# Side-chain swaps in a minibinder for a tail assembly chaperone

Target, a tail assembly chaperone or one domain of it: MSNVFTLDSLREEADKTFAPVKVELSDGSHVTLRNLLRLAKNDRKKVLATLETLRSDEDKEGKTLDEIDTMVDAVTEVLKVVAGKDATKLVKELDGDLGMLMGVLNHWLEETAPGEAQNSPA

Starting 64-residue binder: NEEKEELEEELRRLLKALKGAFSEMLEAVEEAKKKGDEEAEVKAYKSFFDLVIDVLIVFLKLLD

Predicted structure:
């Protein structure tokens, strides 16, 4: 009876392998940031289109405060997509704090990046 | 197929650069603040953002 390859077992493997990242907020609650591989195709296209707008102006030196604000807006949109229903709560907690935003992005990327990039000699 | 292989190589390079990049950015910001060098501070932030954005773009292109 166990010769059948099931989509449920494949889904369980994907859930384990591409687990979301949980971020604990100051009130003890959690928000969940999805792995890019678990996003719907339309959500992945939206994220890519948003980020590519930052690259369509490659003539820029990339050293002005206006450019940083544009980058902040774009990566905040990415976080909203990956947080889904938790997006508003996460953005409110970050409250425009650049260091908090960068820290969350870094943690999320380190947890979702392919294992090859992570050093694991621990 | 050639483009996919180039994207994979680029992603590996970017992820290697991402390792420790947040800590390096924080150190660069702290040094810039000690010197009152606002230009260096902004540059440190931008370098990290550029790296994050490049990682995401290349990763998403590989998934497409």
């Amino acid at each position: 009876m166990s010769n059948v390859f099931t989509l449920d077992s494949l889904r369980e493997e994907a859930d384990k392998t591409f687990a979301p990242v949980k971020v604990e907020l100051s009130d003890g609650s959690h928000v969940t940031l999805r792995n890019l591989l678990r996003l719907a195709k339309n959500d992945r296209k939206k994220v890519l289109a948003t980020l590519e707008t930052l690259r369509s102006d490659e003539d820029k030196e990339g050293k002005t405060l206006d450019e940083i604000d544009t980058m902040v807006d774009a990566v905040t949109e990415v976080l909203k997509v990956v947080a889904g229903k938790d997006a508003t709560k996460l953005v409110k907690e970050l409250d425009g704090d650049l260091g908090m935003l960068m820290g969350v992005l870094n943690h999320w990327l380190e947890e979702t990046a392919p294992g090859e990039a992570q050093n694991s000699p621990a | 197929n050639e483009e996919k292989e180039e994207l994979e190589e680029e992603l590996r390079r970017l992820l290697k650069a991402l390792k420790g990049a947040f800590s390096e950015m924080l150190e660069a910001v702290e040094e810039a603040k000690k010197k009152g060098d606002e230009e260096a501070e902004v540059k440190a932030y931008k370098s990290f953002f550029d790296l994050v954005i490049d990682v995401l773009i290349v990763f998403l292109k590989l998934l497409d």

The site was a largely helical, hydrophobic surface. The binder's third helix ran from target Leu36 and Leu37, past Leu51 and Trp108, to Met71 and Leu98, forming salt bridges with target Glu52, Arg55 and Glu67. Its first two helices covered the target stretch from Met102 to Ala113.

All structures and effects on binding were computed, not measured. Each mutant was compared with the parent sequence, meaning the best design up to that point.

## p.Leu63Phe

Binder Leu63, at the end of helix 3, touched target Leu36, Leu37 and Arg44. The p.Leu63Phe mutant was predicted to bind about as strongly as the parent sequence and was not kept. The ring retained only the Leu37 contact, suggesting that a close fit mattered little here.

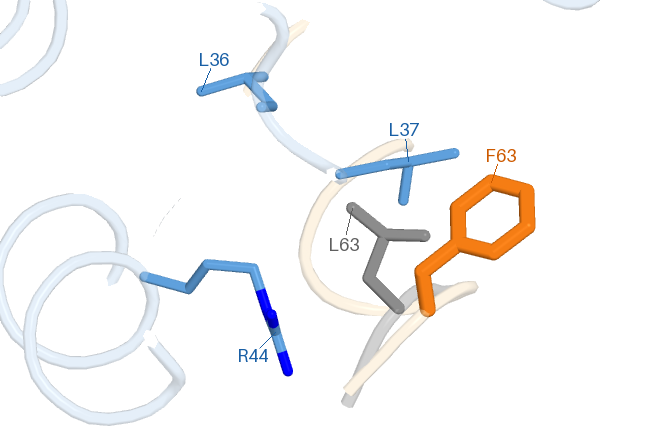
The p.Leu63Phe swap, with the old side chain gray, the new one orange, and target Leu36, Leu37 and Arg44 blue. Here and below, any dashes link polar atoms that lie close in one sampled model; the text follows the consensus of the predictions, so the two can differ.

## p.Leu60Pro

One turn earlier, binder Leu60 lay against target Leu36, Arg44, Val47 and Leu48. With p.Leu60Pro, predicted binding went down, and the swap was dropped. Proline only grazed Leu36. It also lacks the backbone amide hydrogen that a helix uses, so strain in helix 3 may have added to the lost packing.

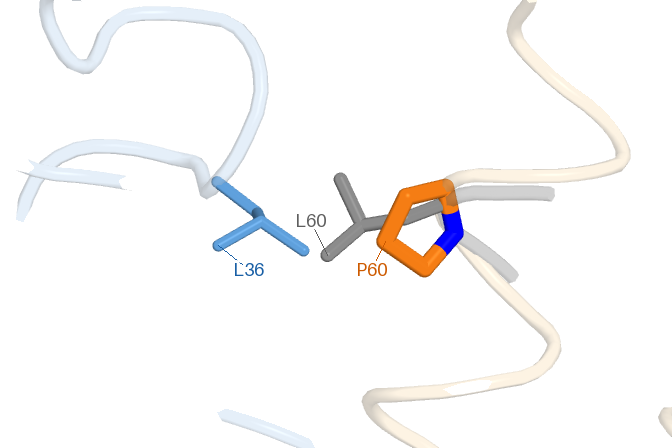
The p.Leu60Pro swap near target Leu36, with the old binder laid onto the new pose.

## p.Val52Ala

Binder Val52, midway along helix 3, touched target Leu109. Relative to the parent sequence, p.Val52Ala seemed to favor complex formation in the model, and it was carried forward. Ala52 met target Leu105 instead, as did binder Phe49. Alanine is smaller and suits a helix better than branched valine, which may have let helix 3 settle more comfortably.

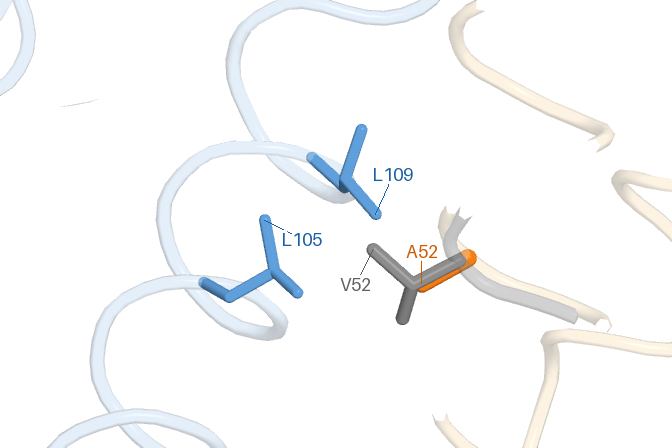
The p.Val52Ala swap with target Leu105 and Leu109.

## p.Leu56Arg

Binder Leu56, in helix 3, sat among target Leu51, Trp108 and Leu109. The computed verdict on p.Leu56Arg was much worsened binding, and the parent sequence stood. No reliable pose emerged, so new contacts could not be read. Burying a charge among these hydrophobic residues was probably too costly.

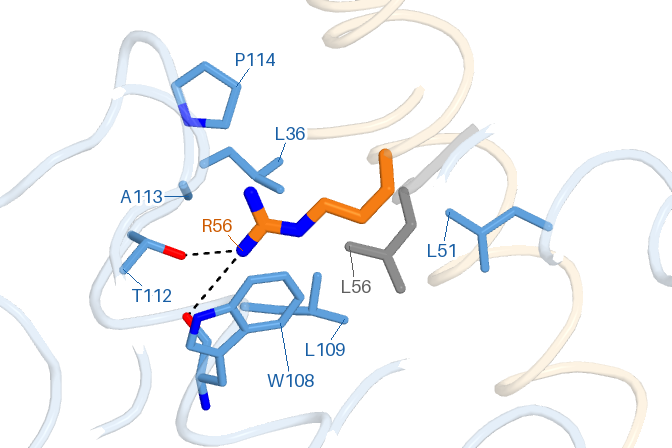
The p.Leu56Arg swap with target Leu36, Leu51, Trp108 and Leu109.

## p.Leu15Met

This mutant changed binder Leu15, which reached target Pro114 from helix 1. Modelled binding was essentially unaffected, and the swap was left behind. Methionine touched both Ala113 and Pro114, but extra contact with this target loop apparently counted for little.

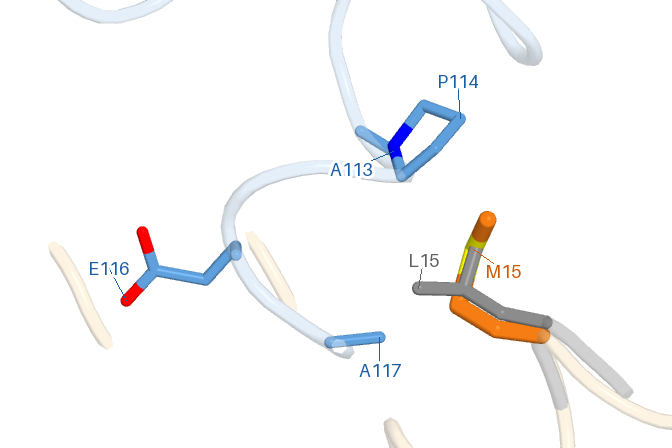
The p.Leu15Met swap beside target Ala113 and Pro114.

## p.Val42Trp

Binder Val42, early in helix 3, only brushed target Ile68. The p.Val42Trp mutant was expected to bind about as well as the parent sequence and was not adopted. Tryptophan spread over target Leu65, Ile68 and Leu98. The contacts did not explain why that brought no gain.

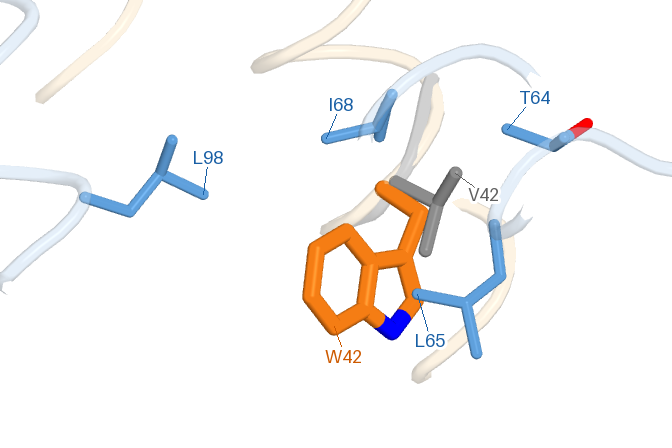
The p.Val42Trp swap with target Thr64, Leu65, Ile68 and Leu98.

## p.Lys19Tyr + p.Leu56Phe + p.Ile57Phe

Binder Lys19, in a loop, had no lasting target contact. In helix 3, Leu56 touched target Leu51, Trp108 and Leu109, and Ile57 touched target Leu48 and Leu51. Predicted binding went down sharply, and the set was discarded.

Tyr19 stayed free. Phe56 added target Leu36, Val47 and Leu48, Phe57 lay against target Leu48, Glu52 and Arg55, and the binder shifted position. Two adjacent rings may have been too bulky for the original fit, though no single swap could be blamed.

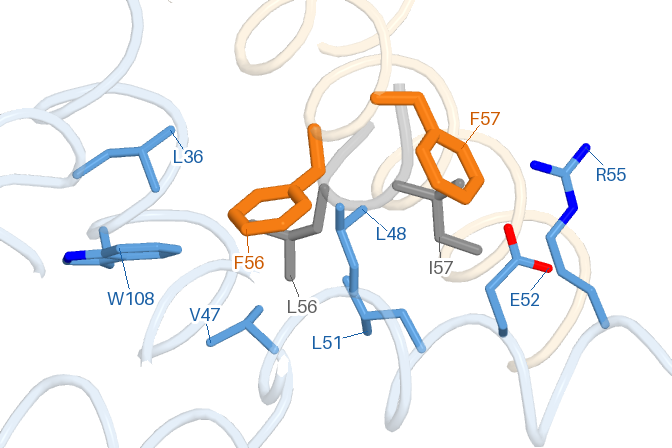
The p.Leu56Phe and p.Ile57Phe swaps with target Leu48, Leu51, Arg55 and Trp108.

## p.Leu56His

Histidine replaced binder Leu56 beside target Leu51, Trp108 and Leu109. Relative to the parent sequence, the swap was predicted to strongly disfavor complex formation, so leucine stayed. His56 kept all three neighbors and added target Leu105. The likely problem was a polar ring buried without good hydrogen-bond partners, a cost that extra contact would not repay.

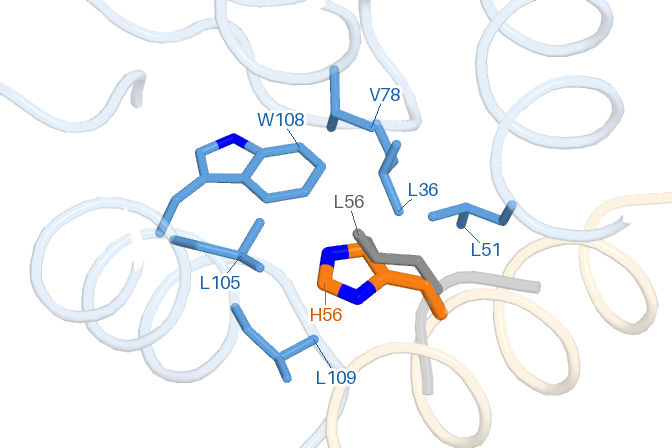
The p.Leu56His swap among target Leu51, Leu105, Trp108 and Leu109.

## p.Glu38Tyr + p.Tyr45Ile + p.Leu56Arg

In binder helix 3, Glu38 had no regular partner, Tyr45 touched target Leu98 and Met102, and Leu56 faced target Leu51, Trp108 and Leu109. The modelled verdict was greatly worsened binding, and nothing was kept. The mutant could not be placed reliably. Arg56 alone had done the same, so it probably sufficed to explain the loss.

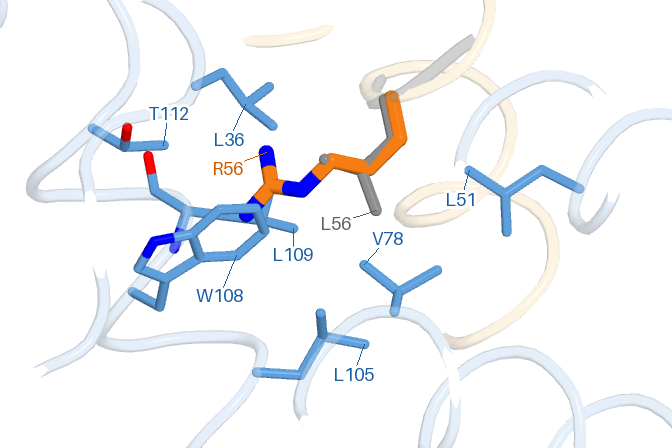
The p.Leu56Arg swap near target Leu51, Trp108 and Leu109, with the mutant laid onto the earlier design's pose.

## p.Phe48Val + p.Leu60Trp + p.Asp64Trp

In helix 3, binder Phe48 touched target Met102 and Asn106, and Leu60 touched target Leu36, Arg44, Val47 and Leu48. The binder's terminal Asp64 grazed target Lys41. Predicted binding was diminished, and the parent sequence remained.

Val48 lost Asn106, Trp60 kept leucine's partners, and Trp64 merely brushed target Arg44. Either the missing ring at binder position 48 or the added bulk near the terminus could have been responsible.

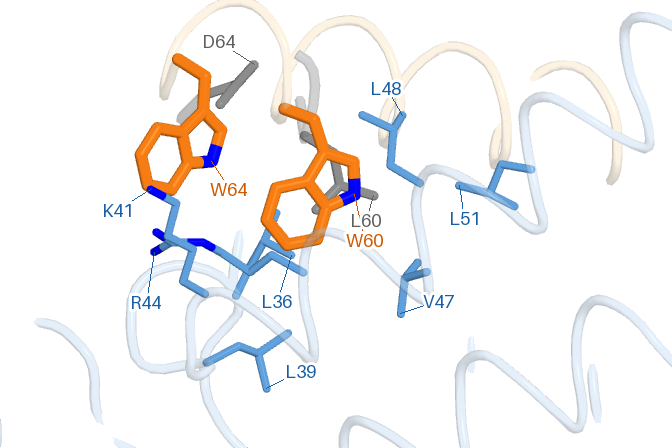
The p.Leu60Trp and p.Asp64Trp swaps with target Leu36, Lys41, Arg44 and Leu48.

## p.Phe48Val + p.Phe49Glu + p.Val55Ile

Along helix 3, binder Phe48 met target Met102 and Asn106, and binder Val55 skimmed target Leu109. Binder Phe49 nestled among target Met71, Val72, Val75, Leu98, Met102 and Leu105. The mutant was predicted to bind less strongly and was set aside.

Val48 again lost Asn106, and Ile55 still only skimmed Leu109. Glu49 retained target Met71, Val75 and Met102 but lay near target Glu58. An acid in a hydrophobic patch, close to a like charge, was a plausible cause, although it was not tested alone.

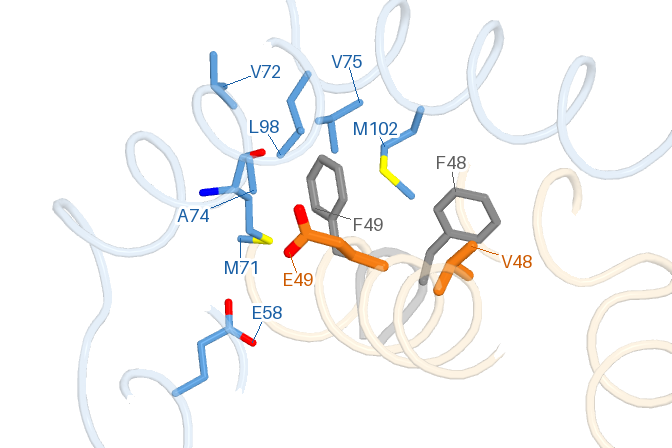
The p.Phe49Glu and p.Phe48Val swaps with target Glu58, Met71, Val75 and Met102.

## p.Tyr45Ile + p.Asp54Val + p.Leu63Glu

In binder helix 3, Tyr45 touched target Leu98 and Met102, Asp54 formed a salt bridge with target Arg55, and Leu63 touched target Leu36, Leu37 and Arg44. Computed binding fell steeply, and the swaps were rejected.

Ile45 kept both partners, but Val54 could not pair with Arg55, and Glu63 touched only Leu37. Losing the salt bridge and placing a charge beside a leucine may both have contributed.

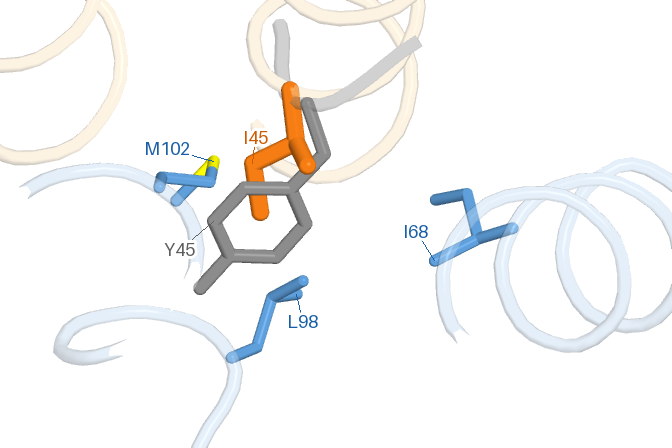
The p.Tyr45Ile swap with target Ile68, Leu98 and Met102.

## p.Leu18Phe

Binder Leu18, in helix 1, rested on target Leu109. Relative to the parent sequence, p.Leu18Phe was predicted to favor complex formation, and it joined p.Val52Ala. Phe18 reached target Asn106 as well as Leu109, and binder Val55 now also packed against Leu109. The broader ring probably filled out the hydrophobic cluster around that target leucine.

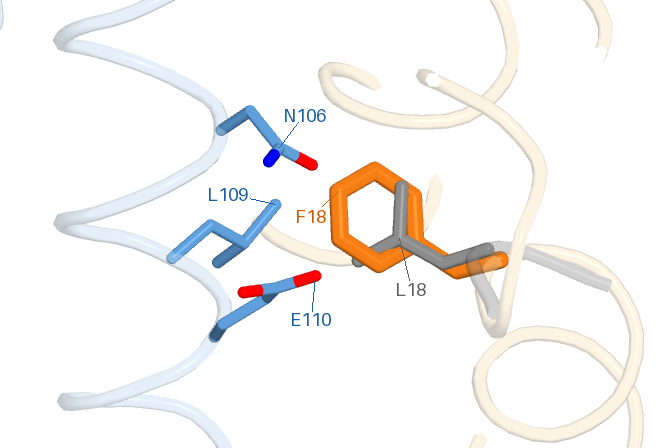
The p.Leu18Phe swap with target Asn106, Leu109 and Glu110.

## p.Phe22Tyr + p.Glu38Leu + p.Phe59Ile

Binder Phe22, in helix 2, covered target Met102, Gly103 and Asn106. In helix 3, Glu38 had no stable contact, and Phe59 touched target Leu36 and Pro114. The predicted verdict was steady binding, so the parent sequence was retained.

Tyr22 kept the same partners, Leu38 stayed free, and Ile59 added target Ala113. The two contacting positions apparently tolerated side chains of related chemistry.

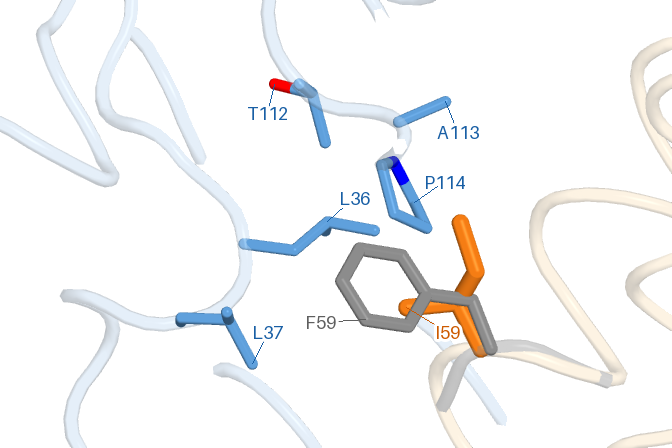
The p.Phe59Ile swap with target Leu36, Ala113 and Pro114.

## p.Glu38Arg + p.Phe59Tyr + p.Leu60Ala

Here three helix 3 residues changed. Binder Glu38 lay off the interface, Phe59 met target Leu36 and Pro114, and Leu60 met target Leu36, Arg44, Val47 and Leu48. Modelled binding was largely unaffected, and none was carried forward.

Arg38 brushed target Ile68, Tyr59 added target Ala113, and Ala60 kept only Leu48. Unless the other swaps compensated, position 60 did not need a large side chain, which suggested that proline's earlier cost came from the backbone.

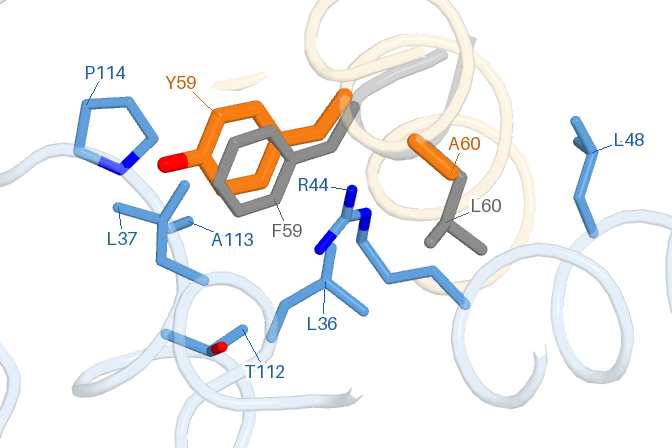
The p.Phe59Tyr and p.Leu60Ala swaps with target Leu36, Leu48, Ala113 and Pro114.

## p.Lys43Ala + p.Ile53Val + p.Asp64Gln

Binder Ile53, in helix 3, touched target Leu51, Leu54, Met71 and Val75. Neither binder Lys43, in the same helix, nor terminal Asp64 held a consistent contact. The mutant was predicted to bind more strongly and became the parent sequence.

Val53 touched target Leu51, Leu54 and Arg55, Ala43 remained free, and Gln64 grazed target Leu48. Binder Tyr45 gained target Met71 and Gly99, while binder Phe49 lost some partners. The smaller valine may have eased the fit, but similar rearrangements had accompanied the previous mutant without benefit, and the credit belonged to the set.

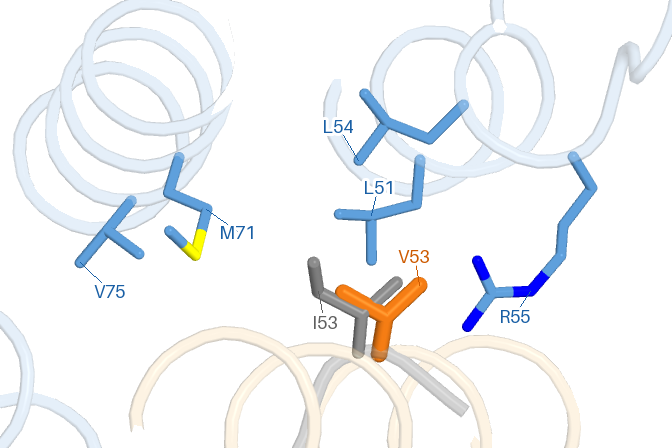
The p.Ile53Val swap with target Leu51, Leu54, Arg55, Met71 and Val75.

## p.Phe22Tyr + p.Val42Ala + p.Leu56Ile

Binder Phe22 lay over target Met102, Gly103 and Asn106, binder Val42 met target Ile68, and binder Leu56 faced target Leu51, Trp108 and Leu109. Predicted binding stayed put, as did the parent sequence.

Tyr22 and Ile56 preserved those contacts, and Ala42 added target Thr64 and Leu65. Binder Glu39 gained a hydrogen bond to Thr64, while binder Asp50 lost its salt bridge to target Arg55. These changes may have offset one another.

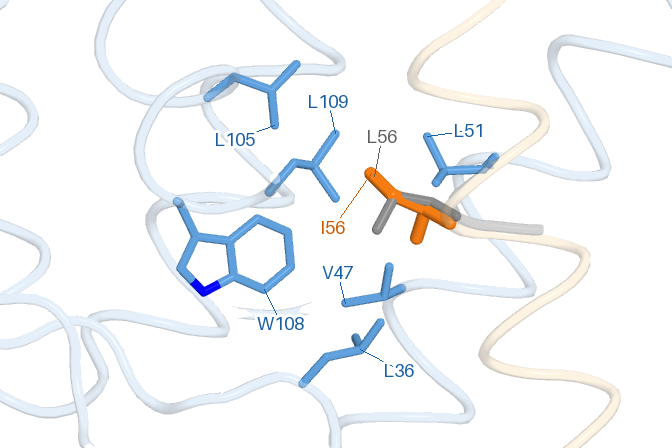
The p.Leu56Ile swap with target Leu51, Leu105, Trp108 and Leu109.

## p.Leu56Ile

Binder Leu56, against target Leu51, Trp108 and Leu109, was now changed alone. Relative to the parent sequence, p.Leu56Ile seemed to leave modelled complex formation unaffected, and it was not kept. Isoleucine touched the same residues, consistent with a pocket suited to an aliphatic side chain of this size.

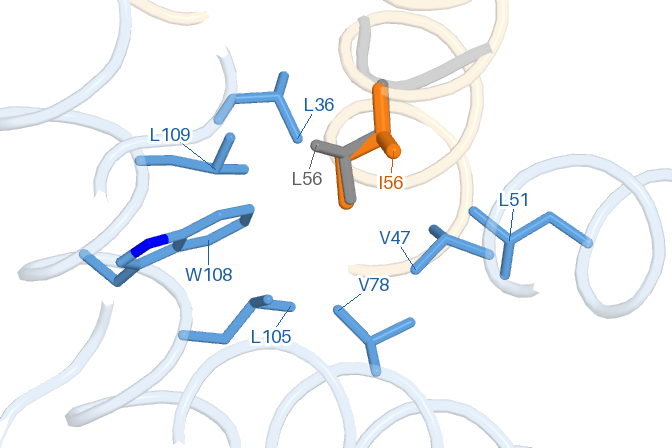
The p.Leu56Ile swap with target Leu51, Val78, Trp108 and Leu109.

## p.Leu18Phe + p.Lys43Ala + p.Val52Ala + p.Ile53Val + p.Asp64Gln

The best design carried these five swaps: NEEKEELEEELRRLLKAFKGAFSEMLEAVEEAKKKGDEEAEVAAYKSFFDLAVDVLIVFLKLLQ

It was predicted to bind far better than the starting binder, and its interface was modelled with confidence.

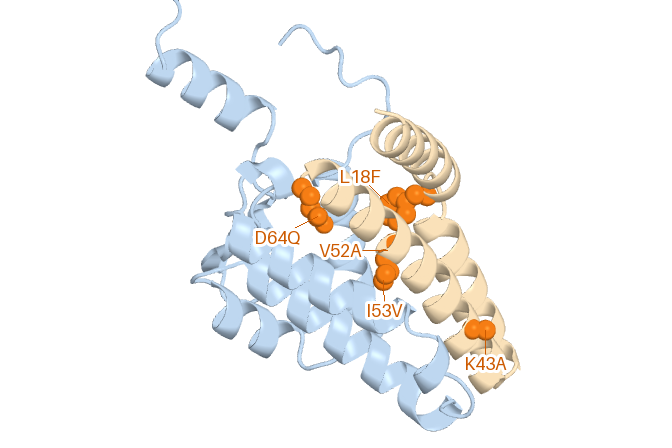
The final complex, with the target pale blue, the binder pale orange, and side chains that differ from the start as orange spheres.

## What the predictions favored

The predictions favored a hydrophobic face on binder helix 3. The clearest requirement was leucine or isoleucine at position 56, against target Leu51, Trp108 and Leu109. Arginine and histidine were strongly disfavored there, as was a set with phenylalanines at 56 and 57. Smaller residues did well nearby: alanine at 52 alone, and valine at 53 within a set.

Aromatic rings suited the flanks, with binder Phe18 on target Leu109 and binder Phe22, Tyr45, Phe48 and Phe49 around target Met102. Every mutant that removed a ring at 45, 48 or 49 fared worse, though always with other swaps present. Binder Asp50 and Asp54 paired with target Arg55, and binder Lys61 with target Glu52, but their separate worth was untested.

Binder positions 15, 42, 59 and 63 accepted other hydrophobic residues without predicted gain. Overall, the predictions favored matching size and chemistry over simply adding contacts, and argued against proline at 60, charge on the hydrophobic face and crowding at the center of helix 3.